A protein surface that mixes hydrocarbon with charge sets its binder two tasks: to cover the nonpolar side chains closely, and to compensate the charged ones for any water they lose. The target here, a DUF4440 domain-containing protein from Gammaproteobacteria, presents such a surface, with isoleucines lying among acidic and basic residues. The binder is a 123-residue nanobody. Nothing below was measured in an experiment; all structures and binding effects are computational predictions.

Target sequence: MNKAIILASENIHTLHKWIQQVFTDRNGKGLEVMEELISSFDPEFTMITQQGKVIGVPEVKQLFTSSLGKRPKLEIIIEDIVPIFNDKGIVTIRYCEIHHECHQYKKRISTAIIDTSSEKLRWLYLHETPISE

Starting nanobody: EVQLLESGGGEVQPGGSLRLSCAASGFYVIFEAVSWYRQAPGKQREWVSTIRYGDKTEYAESVKGRFTISRDNAKNTLYLQMSSLRAEDTAVYYCAKPSGGLSPYSPDDYGYWGQGTLVTVKP

A model of the two together, with the target as the first chain:
């Protein structure tokens, strides 16, 4: 049964729709989704950013709050979702994240660990690798 | 591991209709951008249509209003319903999945391609 992989894949799309809404903040929608977005991360969540920094939830919260409405034309596209490992609903999964803005595309490949075992999915880990043209 | 298998091509009279199918494995079509491309003899591959997560669809101007992209997520299958076919629609049709590509419109992205299915519209 691929339930955990389906749930993780849906959540990757949902989370990035919320992130897009934060950056665009059309009609206040970014502020509306901020709590749900931030609450998706486990309290002990860590990530490695595109710049190679290790950050946790306080820095992620600051990133999203400081980014509110700052990129009103941003579109985030998720592609190439590849499950790597599933252990009792803890899913390691890789995907491509493309930022489309003003006819330019910027891309990163990300590996996430997502806990799908509870009703609310929790992101445990994220590692972003920037892709240059 | 990613595989795309096209079917449904054949000969048709002008004004006729065909439905192409693309059976996918190794990924779930519901979560990806997946596309149809075509290549007429002696021409470069050209983008035809894309469907994305959330059933967002786009079409090339040359086919808009005549072709419909869709998918059946339970069968993990992409479709292209073609109607009002013209001689210039004669081509090998490919389904494709971008592999981290920068744009769904460019065939130069390093993606996954099927082997193609030939559509011939008689003059």
């Amino acid at each position: 049964m691929n339930k955990a992989i389906i749930l993780a894949s849906e959540n990757i799309h949902t989370l990035h729709k919320w992130i897009q809404q934060v950056f665009t903040d059309r009609n206040g929608k970014g502020l509306e989704v901020m709590e749900e977005l931030i609450s998706s991360f486990d309290p002990e969540f860590t990530m490695i950013t595109q710049q190679g920094k290790v950050i946790g939830v306080p820095e992620v919260k600051q990133l999203f709050t400081s980014s509110l409405g700052k990129r009103p034309k941003l579109e985030i596209i998720i592609e190439d979702i590849v499950p790597i490992f599933n252990d009792k609903g803890i899913v390691t999964i890789r995907y491509c994240e493309i930022h489309h803005e003003c006819h330019q595309y910027k891309k990163r490949i990300s590996t996430a660990i997502i806990d799908t075992s509870s009703e609310k999915l929790r992101w445990l880990y994220l590692h972003e690798t920037p892709i240059s043209e | 591991e990613v595989q795309l298998l096209e079917s449904g091509g054949g000969e048709v009279q002008p004004g006729g209709s065909l439905r192409l199918s693309c059976a996918a494995s190794g990924f779930y079509v519901i979560f990806e951008a997946v596309s149809w491309y075509r290549q007429a003899p002696g021409k470069q591959r050209e983008w035809v249509s894309t469907i994305r997560y959330g059933d967002k669809t786009e079409y090339a101007e040359s086919v808009k209003g005549r072709f419909t992209i869709s998918r059946d997520n339970a069968k993990n299958t992409l479709y292209l319903q073609m109607s009002s076919l013209r001689a210039e629609d004669t081509a090998v049709y490919y389904c494709a999945k971008p592999s981290g590509g920068l744009s769904p419109y460019s065939p130069d992205d390093y993606g996954y391609w099927g082997q193609g299915t030939l559509v011939t519209v008689k003059p």

Numbering runs sequentially along each chain and follows no antibody scheme. Target residues are always labelled as such, and all others belong to the binder. Each variant is made from the running best, initially the starting nanobody.

Variant 1 has valine in place of Glu32 and histidine in place of Ala33 in CDR1, with lysine in place of Gly100 in CDR3. Glu32 hydrogen-bonds to the backbone of target Asp80 and Ile81, Ala33 rests against target Glu79, and the Gly100 backbone bonds to target Lys107. In the prediction, these mutations render the binder far less sticky. No reliable pose emerges, so the loss cannot be traced to any one contact.

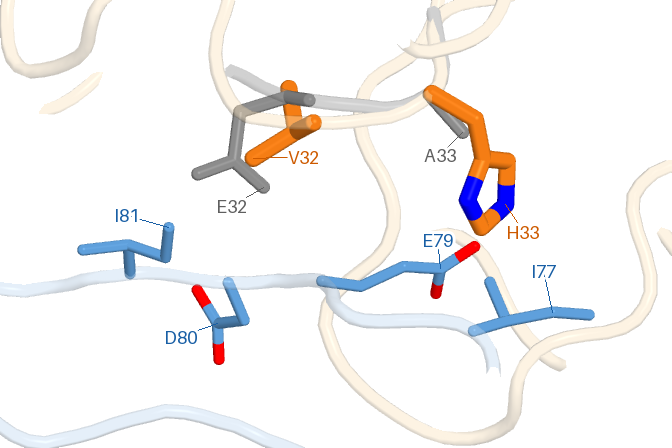
Valine in place of Glu32 and histidine in place of Ala33 are overlaid on the earlier pose near target Glu79, Asp80 and Ile81, with old side chains gray, new ones orange and target residues blue. The close-ups each come from a single predicted structure, whose polar contacts are dashed; the text goes by what most predictions agree on, which may be fewer bonds.

Variant 2 has isoleucine in place of Phe31 and arginine in place of Lys97. Phe31, in CDR1, lies across the helical target residues Ile6, Ser9, Glu10 and His13, while Lys97, in CDR3, forms a salt bridge with target Asp80. The predicted grip loosens, and the pose is uncertain. Since arginine preserves the charge, losing the flat ring is a plausible but unproven cause.

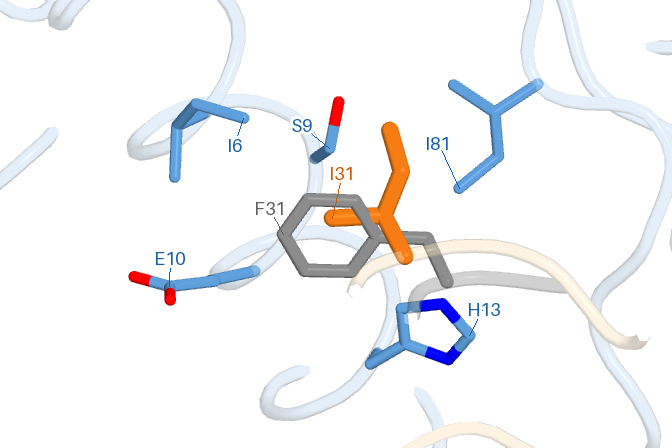
Isoleucine in place of Phe31 is shown beside target Ile6, Ser9, Glu10 and His13.

Variant 3 has tyrosine in place of the helix-facing Phe31, and glutamate in place of both Pro98 and Gly100, which meet target Glu79 and Lys107 respectively. Modelling indicates impaired binding, with no dependable placement. The added carboxylates may be repelled by target Glu79 and Asp80.

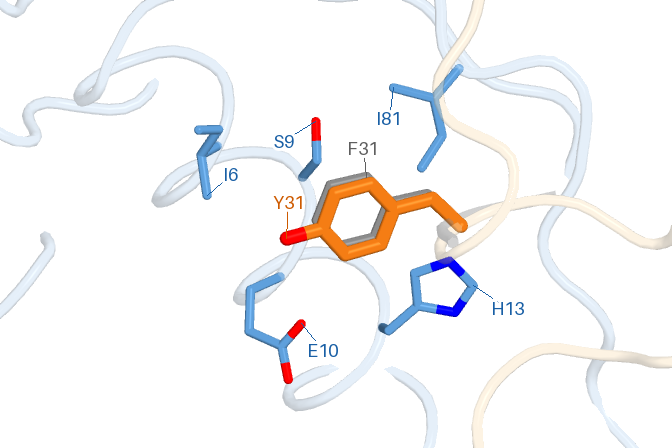
Tyrosine in place of Phe31 is shown beside target Ile6, Ser9, Glu10 and His13.

Variant 4 has isoleucine in place of Tyr53, a CDR2 residue leaning on target His13, and leucine in place of Gly100, next to target Lys107. The binder is expected to bind much less tightly. Its contacts are unresolved, but a lost aromatic surface or a crowded loop could each contribute.

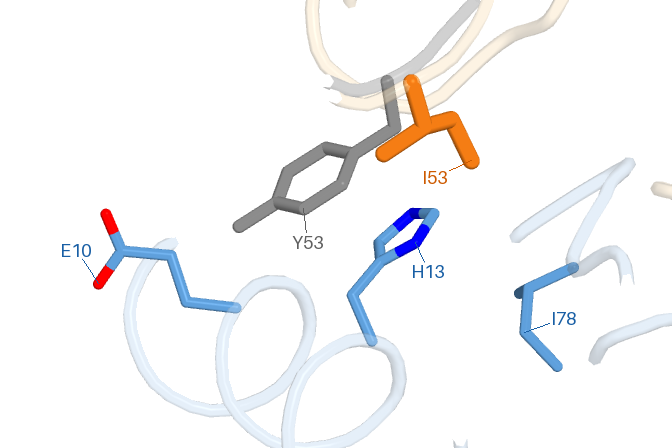
Isoleucine in place of Tyr53 is overlaid on the earlier pose near target Glu10, His13 and Ile78.

Variant 5 has tyrosine in place of Phe31, glutamine in place of Ala33 and phenylalanine in place of Tyr53. Both original rings touch target His13, and the alanine touches target Glu79. The mutations are predicted to leave the binder far less sticky, without a settled pose. Keeping both positions aromatic is apparently insufficient in this combination.

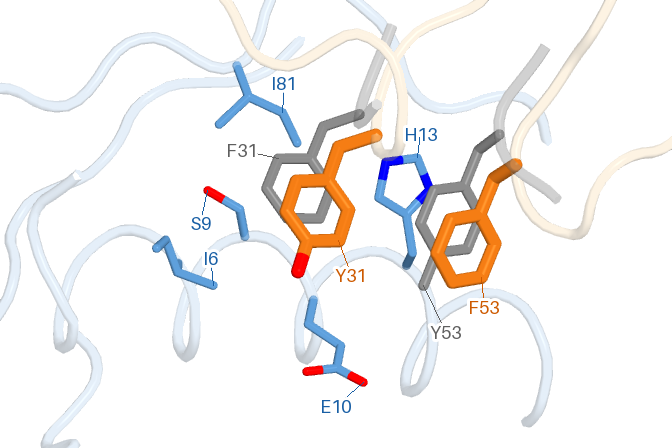
Tyrosine in place of Phe31 and phenylalanine in place of Tyr53 appear with target Ile6, Glu10 and His13.

Variant 6 has leucine in place of Tyr28, arginine in place of Tyr53 and alanine in place of Gly101. Tyr28 grazes target Asn2 and Ile5, Tyr53 meets target His13, and Gly101 brushes target Ile98 and Lys107. The computed grip loosens sharply, and no pose is trustworthy. Every variant replacing Tyr53 has fared badly, which suggests that it matters, although it never changes alone.

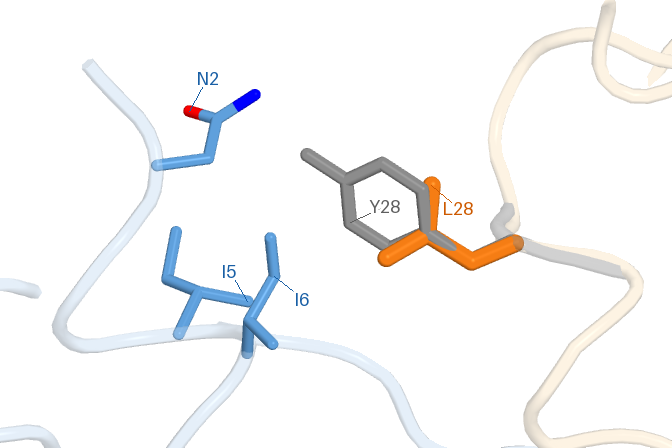
Leucine in place of Tyr28 is overlaid on the earlier pose near target Asn2, Ile5 and Ile6.

Variant 7 has asparagine in place of both Glu32 and Ala33, the pair lying along target Glu79 to Ile81. The calculation returns impaired binding and leaves the geometry in doubt. Asparagine may be too short to reproduce the glutamate's hydrogen bonds.

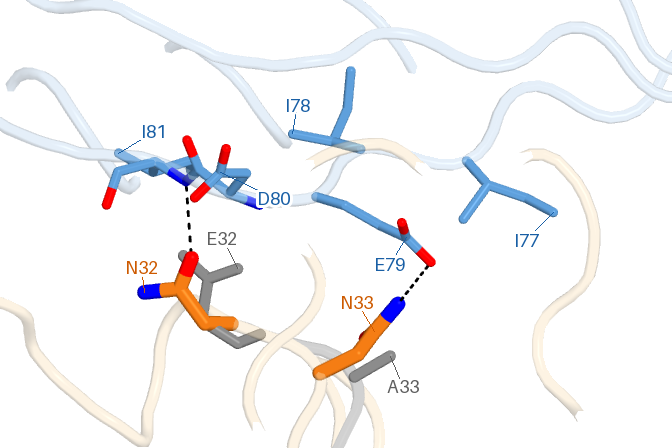
Asparagines in place of Glu32 and Ala33 appear with target Glu79, Asp80 and Ile81.

Variant 8 has valine in place of Ile30, arginine in place of Ala33 and glycine in place of Leu102. Ile30 makes no steady contact, Ala33 touches target Glu79, and Leu102 lies against target Lys107 and Glu133. With these mutations, the binder is expected to bind more tightly, and it becomes the running best.

Arg33 still rests on target Glu79 and adds a salt bridge to it. Val30 remains out of contact, and Gly102 only skims the surface. Meanwhile, the unchanged Arg52 in CDR2 gains a salt bridge to target Glu75 and settles against target Ile77. Pairing two acids with two arginines is a likely source of the gain, though no mutation is isolated.

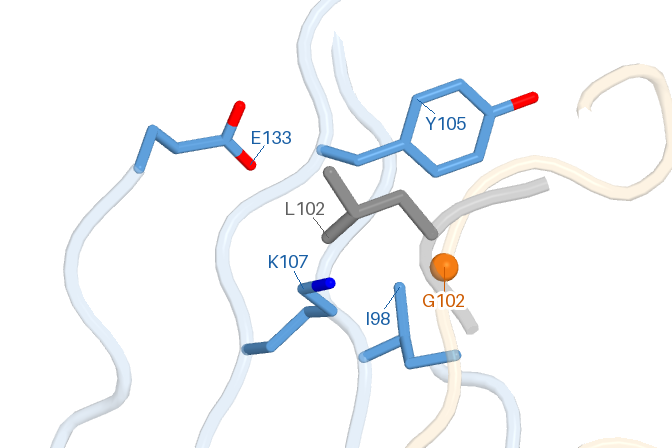
Glycine in place of Leu102 is shown with target Ile98, Tyr105, Lys107 and Glu133.

Variant 9 has isoleucine in place of Glu32, which bonds to the target backbone, and tryptophan in place of Gly101, which now grazes target Glu79, Cys96, Ile98 and Lys107. In the model, the pair renders the binder far less sticky, with no clear pose. An isoleucine side chain cannot form hydrogen bonds, and the indole may not fit where glycine did.

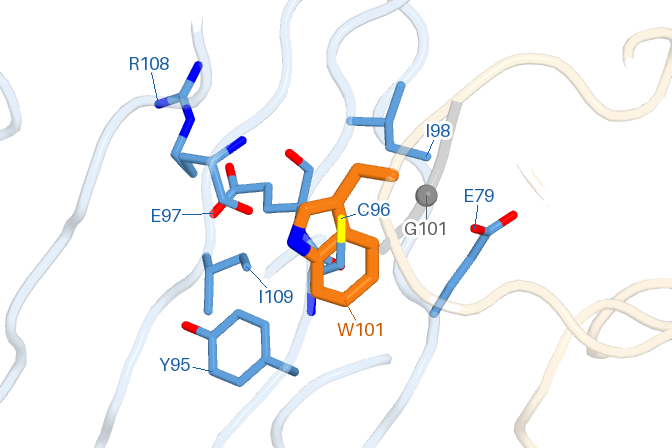
Tryptophan in place of Gly101 is overlaid on the earlier pose near target Glu79, Cys96, Ile98 and Ile109.

Variant 10 has methionine in place of Arg52 and asparagine in place of Lys97, the salt-bridge partners of target Glu75 and Asp80. The predicted grip neither tightens nor loosens appreciably, so the running best stands. Neither new residue holds a steady contact, Tyr28 leaves target Met1, and Asp109 comes near the like-charged target Glu79. The contacts do not explain this tolerance, but both bridges appear dispensable here.

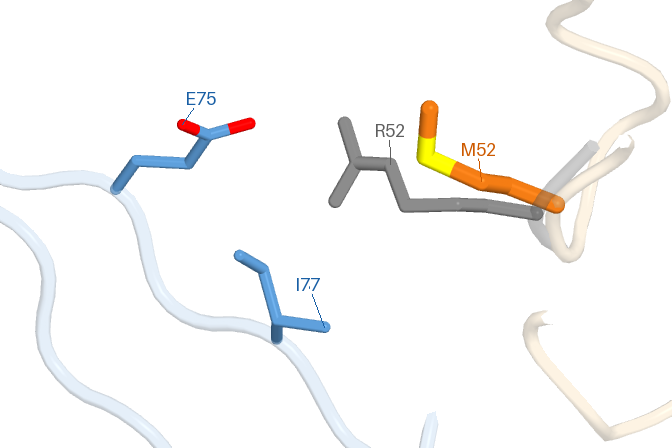
Methionine in place of Arg52 is shown with target Glu75 and Ile77.

Variant 11 has serine in place of Arg33, threonine in place of Ser99 and leucine in place of Gly102. Arg33 pairs with target Glu79, while Ser99 brushes target Asp80 and Gly102 skims target Glu79, Ile98 and Lys107. Modelling indicates essentially unaltered binding, and the mutations are not kept.

Ser33 hydrogen-bonds to target Glu79, Thr99 stays marginal, Leu102 covers target Tyr105, Lys107 and Glu133, and Gly100 regains its bond to target Lys107. These gains may offset the missing salt bridge and the packing lost by Arg52 and Ser103.

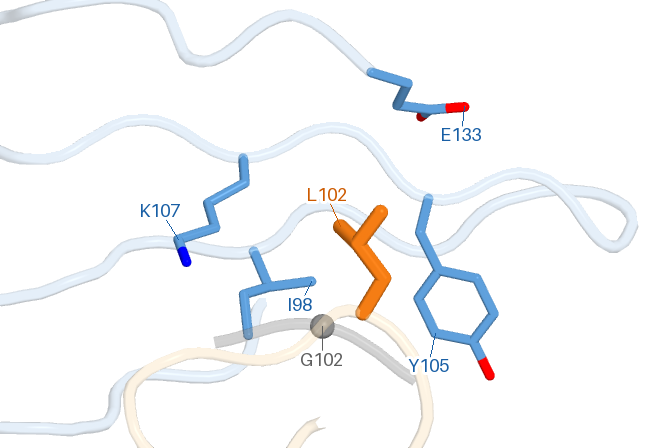
Leucine in place of Gly102 is shown with target Ile98, Tyr105, Lys107 and Glu133.

Variant 12 has threonine in place of Tyr28, methionine in place of Phe31 and alanine in place of Ser99. Tyr28 rests on target Met1, Phe31 spans the target helix, and Ser99 grazes target Asp80. The binder is expected to bind much less tightly and cannot be placed reliably. Flexible methionine may be a poor substitute for a rigid ring.

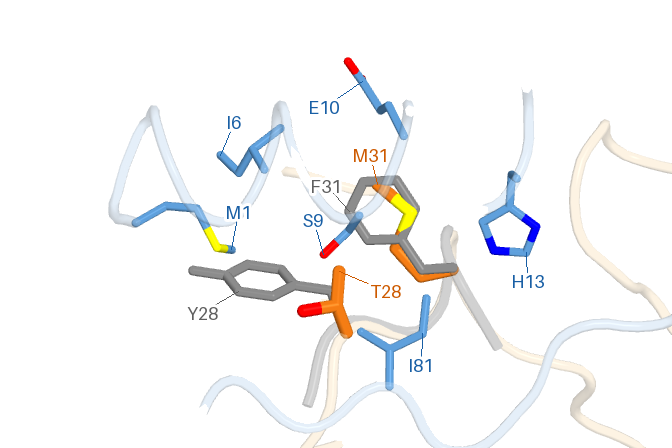
Methionine in place of Phe31 and threonine in place of Tyr28 appear with target Met1, Ile6 and His13.

Variant 13 has phenylalanine in place of both Tyr28, which touches target Met1, and Gly100, which skims target Asp80, Cys96, Lys107 and Ile131. The computed grip loosens. Phe28 meets target Ile6, and Phe100 reaches target Ile109 while its backbone bonds to target Asp80. However, Arg52, Pro98 and Ser103 all lose packing, suggesting that a new ring is accommodated at the expense of the wider fit.

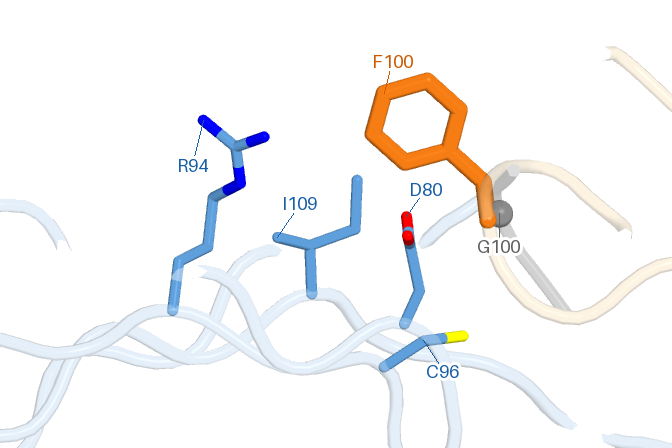
Phenylalanine in place of Gly100 is shown with target Asp80, Arg94, Cys96 and Ile109.

Variant 14 has aspartate in place of Tyr28, leucine in place of Phe31 and proline in place of Gly101. The rings contact target Met1 and the helix, and the glycine lightly touches the target strands. The mutations are predicted to make the binder far less sticky, and no convincing pose remains. Reduced aromatic contact and a stiffened CDR3 are both possible causes.

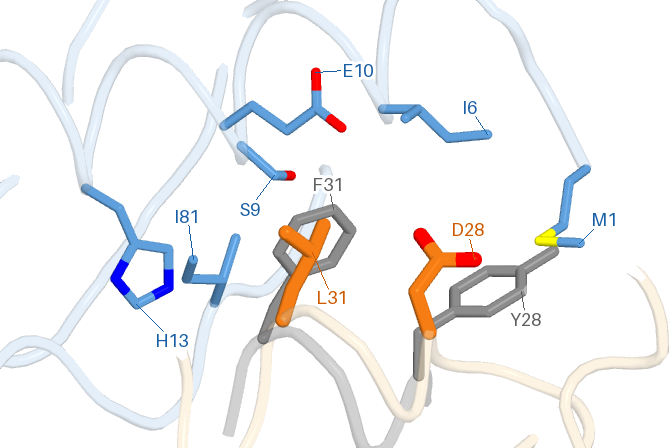
Leucine in place of Phe31 and aspartate in place of Tyr28 appear with target Met1, Ile6 and His13.

Variant 15 has isoleucine in place of Val29, a CDR1 residue without steady contact, and aspartate in place of Ser103, a CDR3 residue against target Tyr105. The predicted grip tightens, making this the running best. Ile29 stays off the target, Asp103 only grazes target Tyr105, and Arg33 loses its packing on target Glu79, so the contacts leave the gain unexplained.

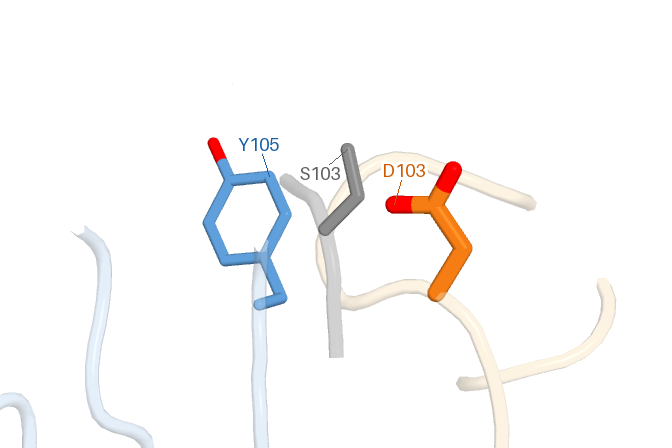
Aspartate in place of Ser103 is shown with target Tyr105.

Variant 16 has aspartate in place of Glu32, which bonds to the backbone of target Asp80 and Ile81, and glycine in place of Asp109, a CDR3 residue without steady contact. Modelling indicates greatly improved binding, and both mutations are kept.

Asp32 lies against target Glu79 and retains the bond to the backbone of target Asp80, despite sitting near that residue's negative charge. Arg33 recovers its packing, Pro104 meets target Lys107, and the binder's own Tyr105 meets target His100. The shorter acid may allow closer seating, and removing Asp109 may ease repulsion from an acidic surface, but the two effects cannot be separated.

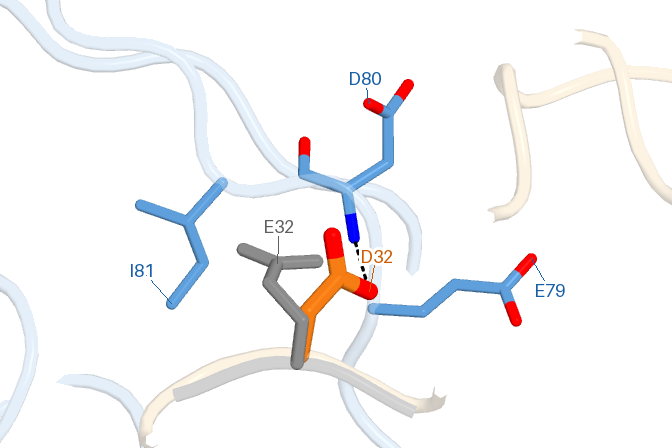
Aspartate in place of Glu32 is shown with target Glu79, Asp80 and Ile81.

Variant 16 is the overall best, predicted to bind far better than the starting nanobody. It carries Ile29, Val30, Asp32, Arg33, Gly102, Asp103 and Gly109.

Final sequence: EVQLLESGGGEVQPGGSLRLSCAASGFYIVFDRVSWYRQAPGKQREWVSTIRYGDKTEYAESVKGRFTISRDNAKNTLYLQMSSLRAEDTAVYYCAKPSGGGDPYSPDGYGYWGQGTLVTVKP

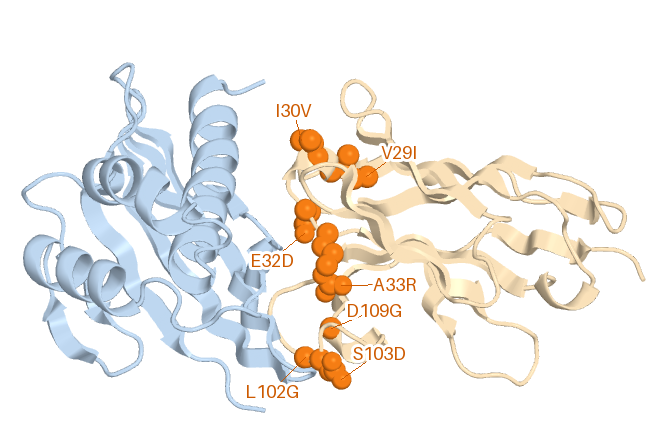
The whole final complex shows the target in pale blue and the binder in pale orange, with side chains that differ from the start as orange spheres.

Against this target, the predictions favor aromatic cover for the helix and polar partners for the acidic stretch. Phe31 spans target Ile6, Ser9, Glu10 and His13, with Tyr53 also against the histidine. A short acid at position 32 bonds to the backbone of target Asp80, while Arg33 pairs with target Glu79 and Pro98 rests against it. Arg52 and Lys97 pair with target Glu75 and Asp80, though each of the three salt bridges can be lost in some combination at little predicted cost.

In CDR3, the predictions favor glycines at 100 and 101, with glycine or leucine tolerated at 102. In the best design, all three glycines bond to target Lys107 through their backbones, and Asp103, Pro104 and Tyr105 together cover target Ile98, His100, Tyr105 and Lys107. The changes to avoid, all judged from combined mutations, are replacing Phe31 or Tyr53, removing the carboxylate at 32, and adding side chains at 100 or 101.